# Design review: a nanobody against Bacteroidota UDP-glucose 6-dehydrogenase

The surface that this nanobody covered on UDP-glucose 6-dehydrogenase from Bacteroidota was made mostly of loops and adjoining helices, with exposed aliphatic and aromatic side chains lying among charged ones. All structures and binding effects described here, however plausible, were computed rather than measured.

Target sequence: MEATENVNISQKVILVSEIEKYFEGNLEGKTIAMWGLAFKANTDDIREASSLDNINLLLQKGAKIVAYDLIAEENVRKLLGDKISYAKTMYDALEKADALFIATEWPEFKNPNFEMMAKKMNNKAIFDGRNMYPLEVPEQNGFYYKSIGRKTIQ

Starting nanobody sequence: EVQLVESGGGLVQAGGSLRLSCAASGFISDIPITYWYRQAPGKEREWVAAISSRGRIAYADSVKGRFTISRDNSKNTVYLQMNSLKPEDTAVYYCNVVNLLNLINEDEYWGQGTQVTVSS

Structure prediction before any mutation:
């Protein structure tokens, strides 16, 4: 019972641990851009509220979050208020961001302008909880890319 | 049950304009977000534009500056004004409505599509 629940919890937030590893155990003062604030698109399992769980854990570890979500922002703002920042566009969220965390598979995120992303971000690093891209796409654009259940692109 | 009807497609010369409409019926409350997609022959369906119930807007890079999405809440209708049309804009255009419940994508509805053909 407890072992099963611990595995489920660690799976929900596994990318936060990968972000932490990327920054050598130190998220204090790092700015994490977040694309998507909703639960999994096209899922009926509300108990898997991975976006909010990831946000809370990143905040606990000292990160700053700038989030973009065209749909879910108002609902999340009611829950989190000023604990995080909210961007007007997906690229505004990336301004001087140290990494990007993709939490919701909104169609806006499918074919982003990788050149624009690289210009805005401090690091070319994507942690993708939705497996939005074929691995070669971030690789060809020079991004560190960590996704779920696939090899890491360095 | 939500039904979506697109209209306004047709044949137009390059550089011309068309205005697409997506009329929704069966809705009583706000639609959280409406998308326009397009699909050219032999290609994957691609997102074009989005408008939320609160009037927030986003566009795909390929159409930014040429297309304008808007909403008339009194008619439950979303529009796509397409200016400076190029042959590359030739596609079937679909509207798509997404309804969220507790931040979960509960329902998704699609129209039948309207053909846009841009001749050179």
């Amino acid at each position: 019972m407890e072992a099963t629940e611990n595995v489920n919890i660690s799976q929900k937030v596994i990318l936060v641990s990968e972000i932490e590893k990327y920054f050598e155990g130190n998220l204090e003062g790092k700015t994490i851009a977040m694309w998507g604030l909703a639960f999994k698109a096209n899922t009926d399992d509300i108990r898997e509220a991975s976006s909010l769980d990831n946000i809370n854990l990143l905040l606990q570890k000292g990160a700053k979050i700038v989030a973009y979500d065209l749909i879910a922002e108002e609902n999340v703002r009611k829950l989190l208020g000023d604990k995080i920042s909210y961007a007007k566009t997906m690229y505004d969220a990336l301004e001087k961001a140290d990494a990007l965390f993709i939490a919701t598979e909104w169609p806006e995120f499918k074919n982003p302008n990788f050149e624009m992303m690289a210009k805005k971000m401090n690091n070319k690093a994507i942690f993708d909880g939705r497996n939005m891209y074929p691995l070669e796409v971030p690789e060809q654009n020079g991004f560190y890319y960590k996704s779920i259940g696939r090899k890491t692109i360095q | 049950e939500v039904q979506l009807v697109e209209s306004g497609g047709g044949l137009v010369q390059a550089g011309g304009s068309l205005r697409l409409s997506c009329a929704a019926s069966g809705f009583i409350s706000d639609i959280p977000i409406t998308y326009w997609y397009r699909q050219a022959p032999g290609k994957e369906r691609e997102w074009v534009a989005a408008i939320s119930s609160r009037g927030r807007i986003a566009y795909a890079d390929s159409v930014k500056g040429r297309f304008t999405i808007s909403r008339d809440n009194s008619k439950n209708t979303v529009y796509l004004q397409m200016n400076s049309l190029k042959p590359e804009d030739t596609a079937v255009y679909y509207c798509n409505v997404v309804n969220l419940l507790n931040l979960i994508n509960e329902d998704e509805y699609w129209g039948q599509g309207t053909q846009v053909t841009v001749s050179s």

Residues are numbered sequentially along each chain, not by an antibody convention. Each trial was built on and compared with the reference, meaning the best design up to that point.

## 1. Tyrosine 35 to leucine

Against the target, tyrosine 35 to leucine in CDR1 made for a worse predicted binder. The tyrosine had rested against target Pro107, whereas the leucine found no lasting partner. Aromatic rings sit well against proline, and the shorter leucine probably could not span the gap. Tyr35 stayed.

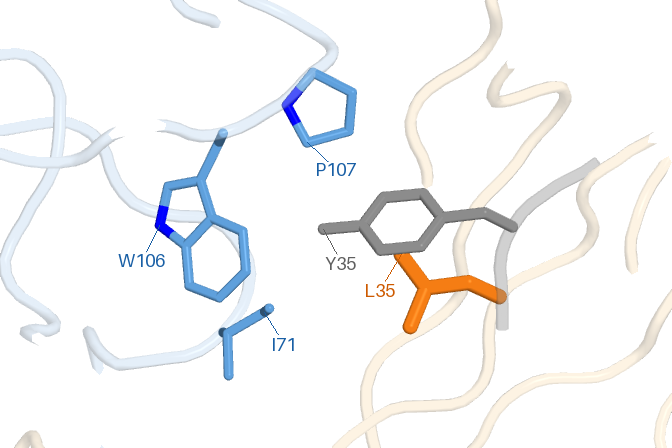
Tyrosine 35 to leucine, with the old side chain in gray, the new one in orange, and target Ile71, Trp106 and Pro107 in blue. In every panel, a dashed line is a polar contact in that particular model; only those that persist from model to model count as bonds in the text.

## 2. Asparagine 105 to isoleucine

Asparagine 105 to isoleucine in CDR3 was evaluated for its effect on binding, and the prediction was favorable. The asparagine had touched target Ala41. The isoleucine lay against target Phe39, Lys40 and Trp106, and its backbone formed a hydrogen bond with that of Phe39. A nonpolar side chain plausibly suited these aromatic neighbors better than an amide did. This design became the reference.

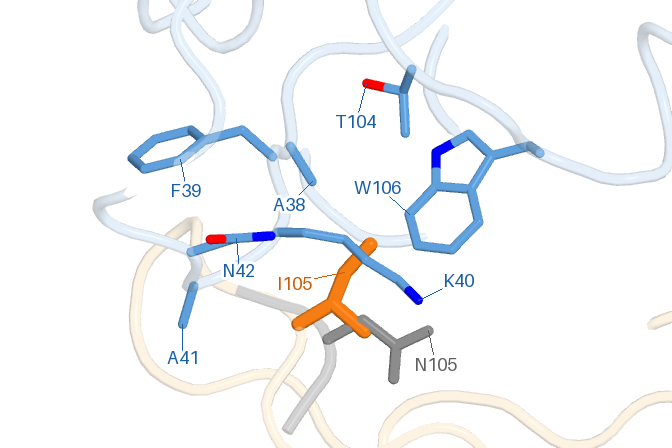
Asparagine 105 to isoleucine, shown with target Phe39, Lys40, Ala41 and Trp106.

## 3. Alanine 50 to phenylalanine, arginine 56 to tyrosine, isoleucine 57 to phenylalanine

With alanine 50 to phenylalanine, arginine 56 to tyrosine and isoleucine 57 to phenylalanine made together in CDR2, binding was expected to be far poorer. Binder Ala50 and Ile57 had only grazed target Leu70. Arg56 had lain along that leucine, forming a salt bridge with target Glu73 and hydrogen bonds to the backbone of target Asp69 and Lys88.

The mutant could not be placed reliably on the target. Losing the arginine and crowding the loop with rings were both possible causes. The reference stood.

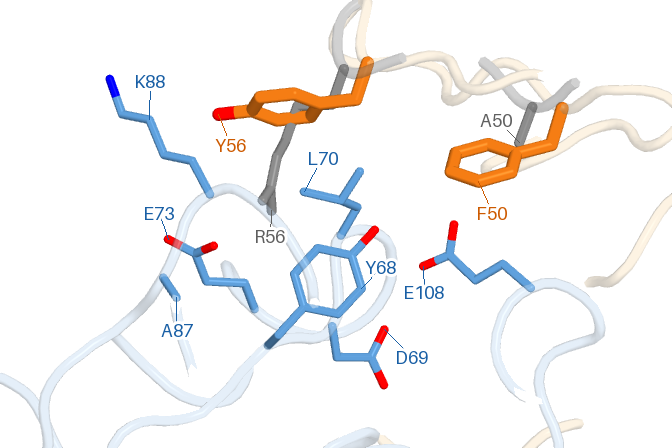
Arginine 56 to tyrosine and alanine 50 to phenylalanine, shown with target Asp69, Leu70, Glu73 and Lys88.

## 4. Glutamate 106 to tyrosine

With glutamate 106 to tyrosine in CDR3, the nanobody was predicted to bind much worse. The glutamate had merely brushed target Ala41. The tyrosine nestled among target Ala38, Phe39, Lys40 and Trp106, paired its backbone with Phe39 and Ala41, and formed a hydrogen bond to target Glu105.

Elsewhere some contacts formed, but binder Arg56 lost its bond to target Asp69, and binder Ala58 and Leu100 parted from target Glu108 and Ala72, respectively. These exchanges did not readily explain so large a decline. The mutation was set aside.

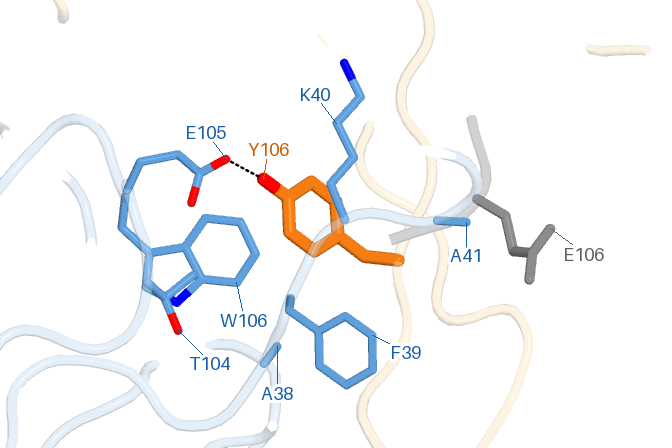
Glutamate 106 to tyrosine, shown with target Ala38 through Ala41, Glu105 and Trp106.

## 5. Proline 32 to arginine, serine 52 to lysine, valine 98 to asparagine

Modeling suggested that proline 32 to arginine, serine 52 to lysine and valine 98 to asparagine, one in each CDR, greatly loosened binding relative to the reference. Binder Pro32 and Ser52 had been at the fringes of target Ile71 and Leu70, respectively, while Val98 had leaned on target Trp106. No trustworthy arrangement of the new complex emerged. Long charged side chains beside a nonpolar patch, or an amide against the tryptophan, may have been responsible. None was kept.

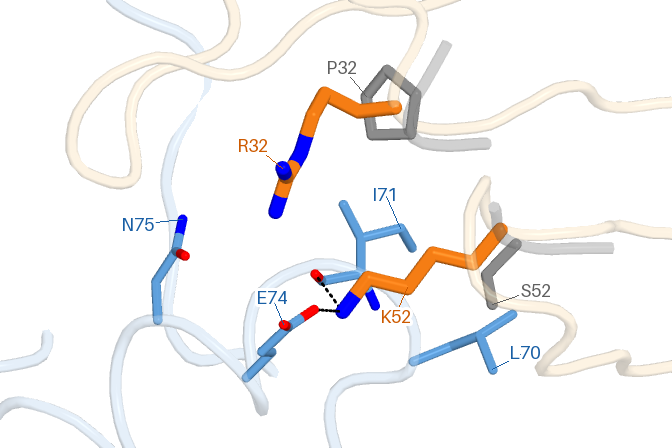
Serine 52 to lysine and proline 32 to arginine, shown with target Leu70, Ile71, Glu74 and Asn75.

## 6. Arginine 56 to asparagine, alanine 58 to valine, glutamate 106 to proline

The computed outcome of arginine 56 to asparagine, alanine 58 to valine and glutamate 106 to proline was a strongly destabilized complex. Binder Asn56 still met target Leu70 but lacked the arginine's salt bridge and hydrogen bonds. Binder Val58 touched target Leu70 instead of Glu108, and Pro106 remained as marginal to target Ala41 as the glutamate had been. The missing polar network was the most visible change, though its share could not be separated. The reference was unchanged.

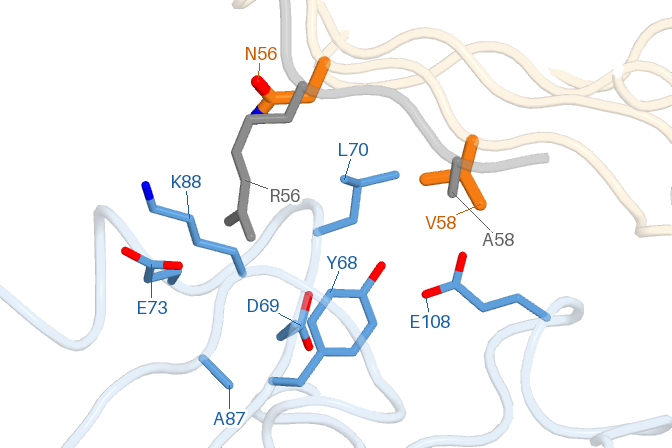
Arginine 56 to asparagine and alanine 58 to valine, shown with target Asp69, Leu70, Glu73, Lys88 and Glu108.

## 7. Isoleucine 33 to leucine, leucine 103 to threonine, glutamate 106 to tyrosine

Together, isoleucine 33 to leucine, leucine 103 to threonine and glutamate 106 to tyrosine made for a better predicted binder. In CDR1, Leu33 covered target Leu70 and Ile71 as the isoleucine had. In CDR3, Leu103 had contacted target Leu52, Asn75 and Val76 and paired with the backbone of Phe39. The smaller Thr103 engaged only Asn75, adding a backbone hydrogen bond to it.

Binder Tyr106 left the glutamate's peripheral role for the same contacts as in trial 4, including backbone pairing with target Phe39, which binder Ile105 gave up. Binder Tyr35 also gained a hydrogen bond to target Glu108, and Arg56 one to the backbone of target Ala87. Since Tyr106 alone had fared badly, its effect apparently depended on one or both companions. All three mutations entered the reference.

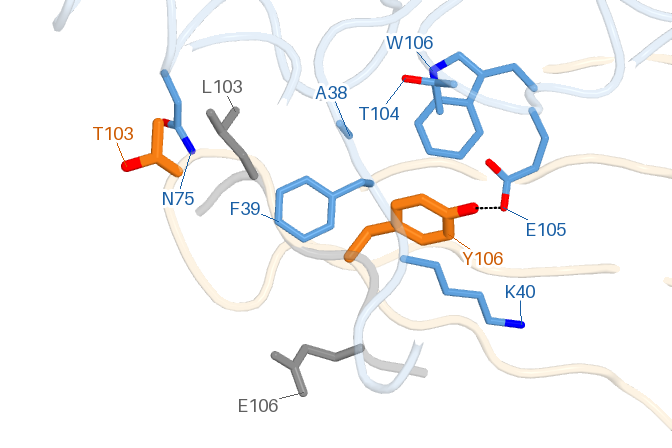
Leucine 103 to threonine and glutamate 106 to tyrosine, shown with target Phe39, Lys40, Asn75, Glu105 and Trp106.

## 8. Serine 52 to glutamate

Serine 52 to glutamate in CDR2 was evaluated, and the predicted effect on binding was strongly unfavorable. Both side chains only skimmed target Leu70, but binder Arg56 lost its hydrogen bonds to the backbone of target Asp69 and Ala87. The new negative charge may have diverted the arginine or been repelled by this acidic part of the target. Ser52 was retained.

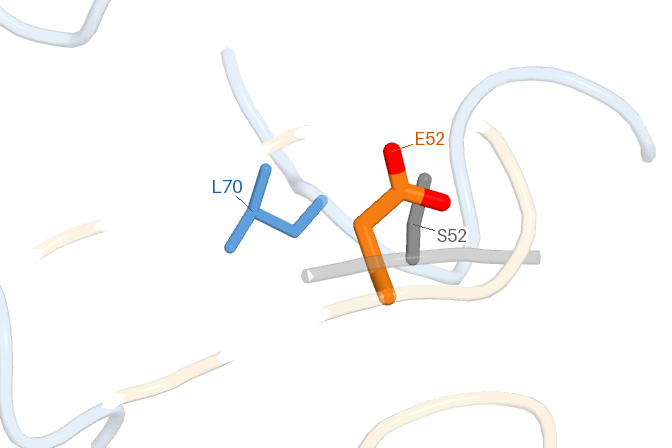
Serine 52 to glutamate, shown with target Leu70.

## 9. Arginine 56 to asparagine

With arginine 56 to asparagine made alone, binding was expected to be poorer. The short, neutral side chain scarcely reached target Leu70 and made neither the salt bridge to Glu73 nor the bonds to the backbone of Asp69, Ala87 and Lys88. Binder Tyr106 also lost its bond to target Glu105. This site appeared to reward arginine's combination of reach, charge and hydrogen bond donors, and Arg56 stayed.

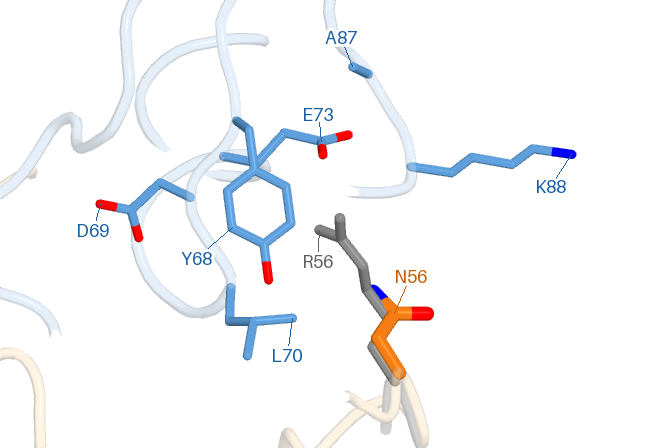
Arginine 56 to asparagine, shown with target Asp69, Leu70, Glu73, Ala87 and Lys88.

## 10. Valine 98 to histidine

With valine 98 to histidine in CDR3, the nanobody was predicted to bind worse. The valine had bridged target Ile71 and Trp106, while the histidine met only the tryptophan. CDR1 gained contacts with both, but hydrogen bonds from binder Arg56 to target Asp69 and from binder Tyr106 to target Glu105 disappeared. A larger, polar ring probably fitted this nonpolar space less well. Val98 remained.

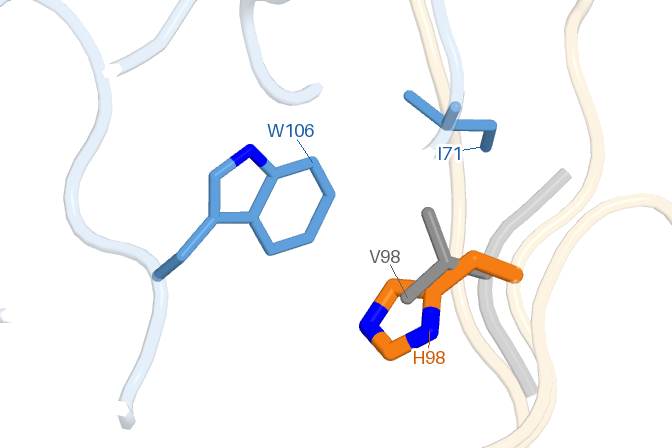
Valine 98 to histidine, shown with target Ile71 and Trp106.

## 11. Arginine 54 to leucine

The modeled complex suggested that arginine 54 to leucine in CDR2 loosened binding. The arginine had formed a salt bridge with target Glu74, which the uncharged leucine hardly approached. The hydrogen bonds lost in trial 10 were lost again. Charge pairing with this acidic helix seemed useful, and the reference kept Arg54.

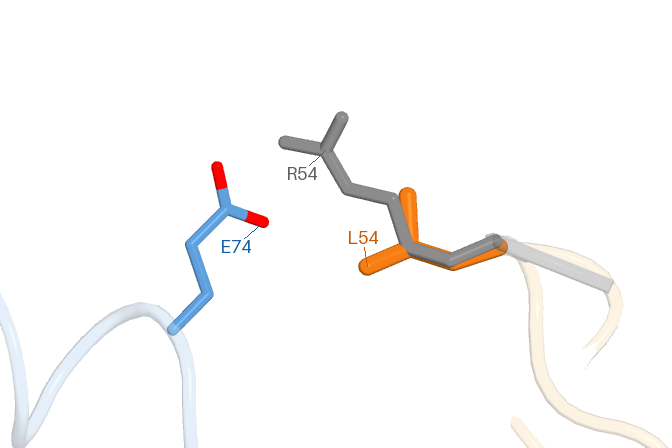
Arginine 54 to leucine, shown with target Glu74.

## 12. Arginine 56 to asparagine, valine 98 to leucine, threonine 103 to tyrosine

The computed outcome of arginine 56 to asparagine, valine 98 to leucine and threonine 103 to tyrosine was a much less stable complex. Binder Asn56 retained only target Leu70, Leu98 lost hold of target Ile71 and Trp106, and Tyr103 met target Ala38 and Ala72 in place of Asn75. The nanobody moved on the surface, and its Ile104 lost contact with target Leu37 and Leu52 and backbone pairing with Phe39. Extra bulk in CDR3 may have compounded the loss of the arginine. The set was discarded.

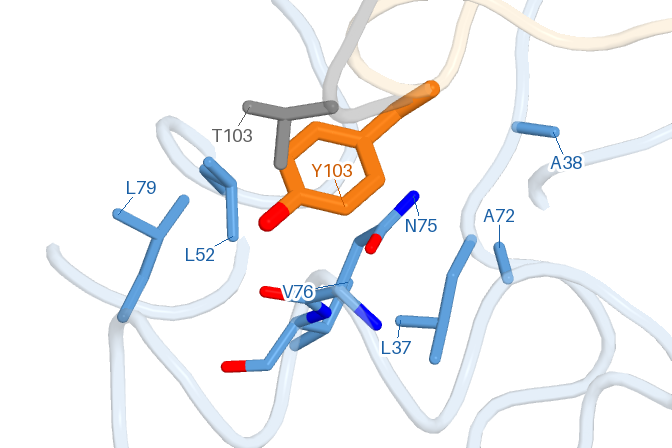
Threonine 103 to tyrosine, shown with target Leu37, Ala38, Leu52, Ala72 and Asn75.

## 13. Alanine 58 to isoleucine

Against the target, alanine 58 to isoleucine in CDR2 made for a better predicted binder. The alanine had been only just within reach of target Glu108, whereas the isoleucine pressed against both it and target Leu70. Binder Pro32 also settled onto target Ile71, although Tyr106 lost its bond to target Glu105. The larger nonpolar side chain probably filled space that a methyl group had left open. This design became the reference.

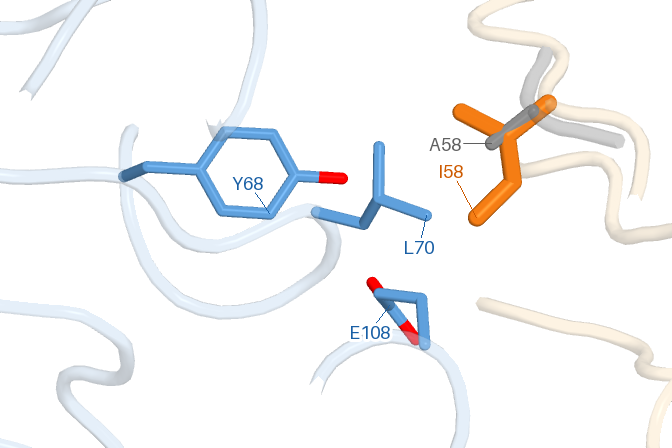
Alanine 58 to isoleucine, shown with target Tyr68, Leu70 and Glu108.

## 14. Leucine 33 to isoleucine

Leucine 33 to isoleucine, a return to the starting residue, was evaluated, and the prediction for binding was unfavorable. Both isomers contacted target Leu70 and Ile71. With isoleucine, however, binder Pro32 left target Ile71, Tyr35 no longer lay against target Glu108, and Arg56 lost its bond to target Asp69. Branching nearer the backbone may have altered how the neighbors sat. Leu33 was kept, now with evidence of its own contribution.

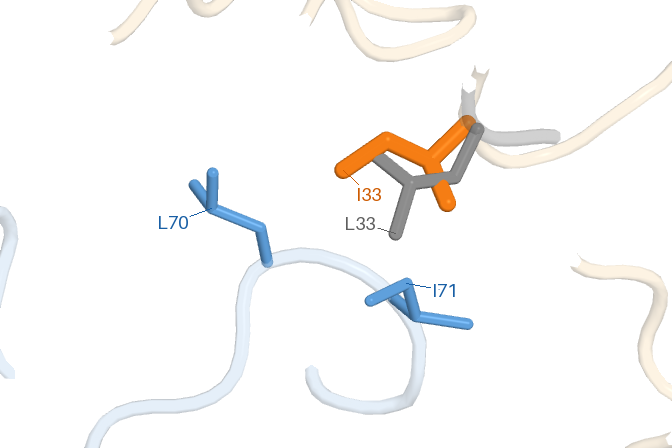
Leucine 33 to isoleucine, shown with target Leu70 and Ile71.

## 15. Proline 32 to phenylalanine

With proline 32 to phenylalanine in CDR1, binding was expected to be comparable. The phenylalanine only brushed target Ile71, where the proline had rested, but binder Ile31 took up that contact and perhaps compensated. Binder Thr103 also sat less closely against target Asn75. The reference kept Pro32.

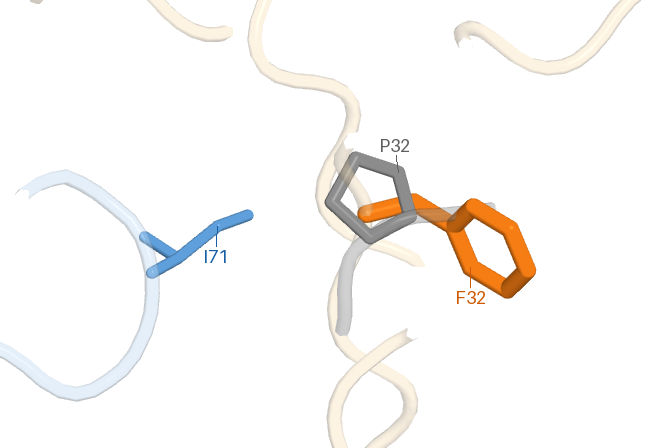
Proline 32 to phenylalanine, shown with target Ile71.

## 16. Tyrosine 35 to valine, leucine 101 to isoleucine, tyrosine 106 to phenylalanine

With tyrosine 35 to valine, leucine 101 to isoleucine and tyrosine 106 to phenylalanine, the nanobody was predicted to bind far worse. Binder Val35 touched target Pro107 but lost both contact and hydrogen bonding with target Glu108. In CDR3, position 101 stayed at the edge of target Ala41, and Phe106 reproduced the tyrosine's contacts.

Despite some new contacts elsewhere, binder Tyr37 left target Pro107, and Arg56 lost its links to target Asp69 and Glu73. Trial 1 made position 35 the likeliest suspect, but no mutation was isolated here. None was carried forward.

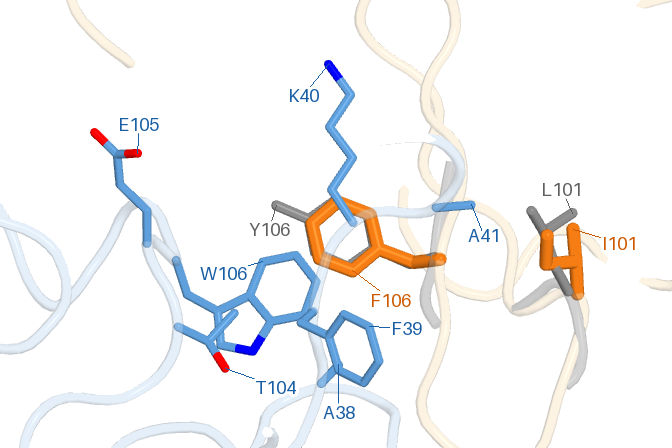
Tyrosine 106 to phenylalanine and leucine 101 to isoleucine, shown with target Ala38 through Ala41 and Trp106.

## The resulting design and the target's preferences

The best design was that of trial 13, predicted to bind far better than the start. It carried isoleucine 33 to leucine, alanine 58 to isoleucine, leucine 103 to threonine, asparagine 105 to isoleucine and glutamate 106 to tyrosine.

Final nanobody sequence: EVQLVESGGGLVQAGGSLRLSCAASGFISDIPLTYWYRQAPGKEREWVAAISSRGRIIYADSVKGRFTISRDNSKNTVYLQMNSLKPEDTAVYYCNVVNLLNTIIYDEYWGQGTQVTVSS

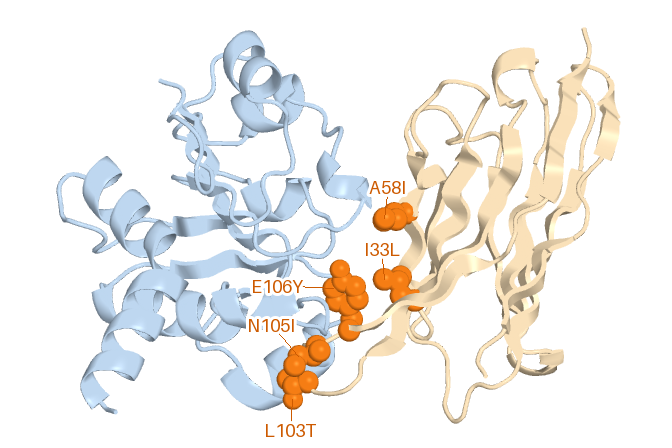
The whole final complex, with the target in pale blue, the binder in pale orange and the side chains that differ from the start as orange spheres.

The predictions favored aliphatic side chains around target Leu70 and Ile71, specifically binder Leu33, Ile58 and Val98. Beside that patch, they favored arginines at binder positions 54 and 56, facing target Glu74 and Glu73. At target Pro107 and Glu108, they preferred the ring and hydroxyl of binder Tyr35, flanked by framework Tyr37 and Trp47, which were never varied. Along the target loop around Phe39, they favored nonpolar contact and backbone pairing from the binder stretch of Ile104, Ile105 and Tyr106, though that tyrosine was favored only in the company of Leu33 and Thr103.

Binder position 32 tolerated phenylalanine without benefit. The predictions argued against glutamate at 52, histidine at 98, smaller aliphatic residues at 35 and neutral replacements for either arginine. They also argued against judging a mutation by its own contacts alone, since many of the poorer designs had disturbed the hydrogen bonds of binder Arg56 from a distance.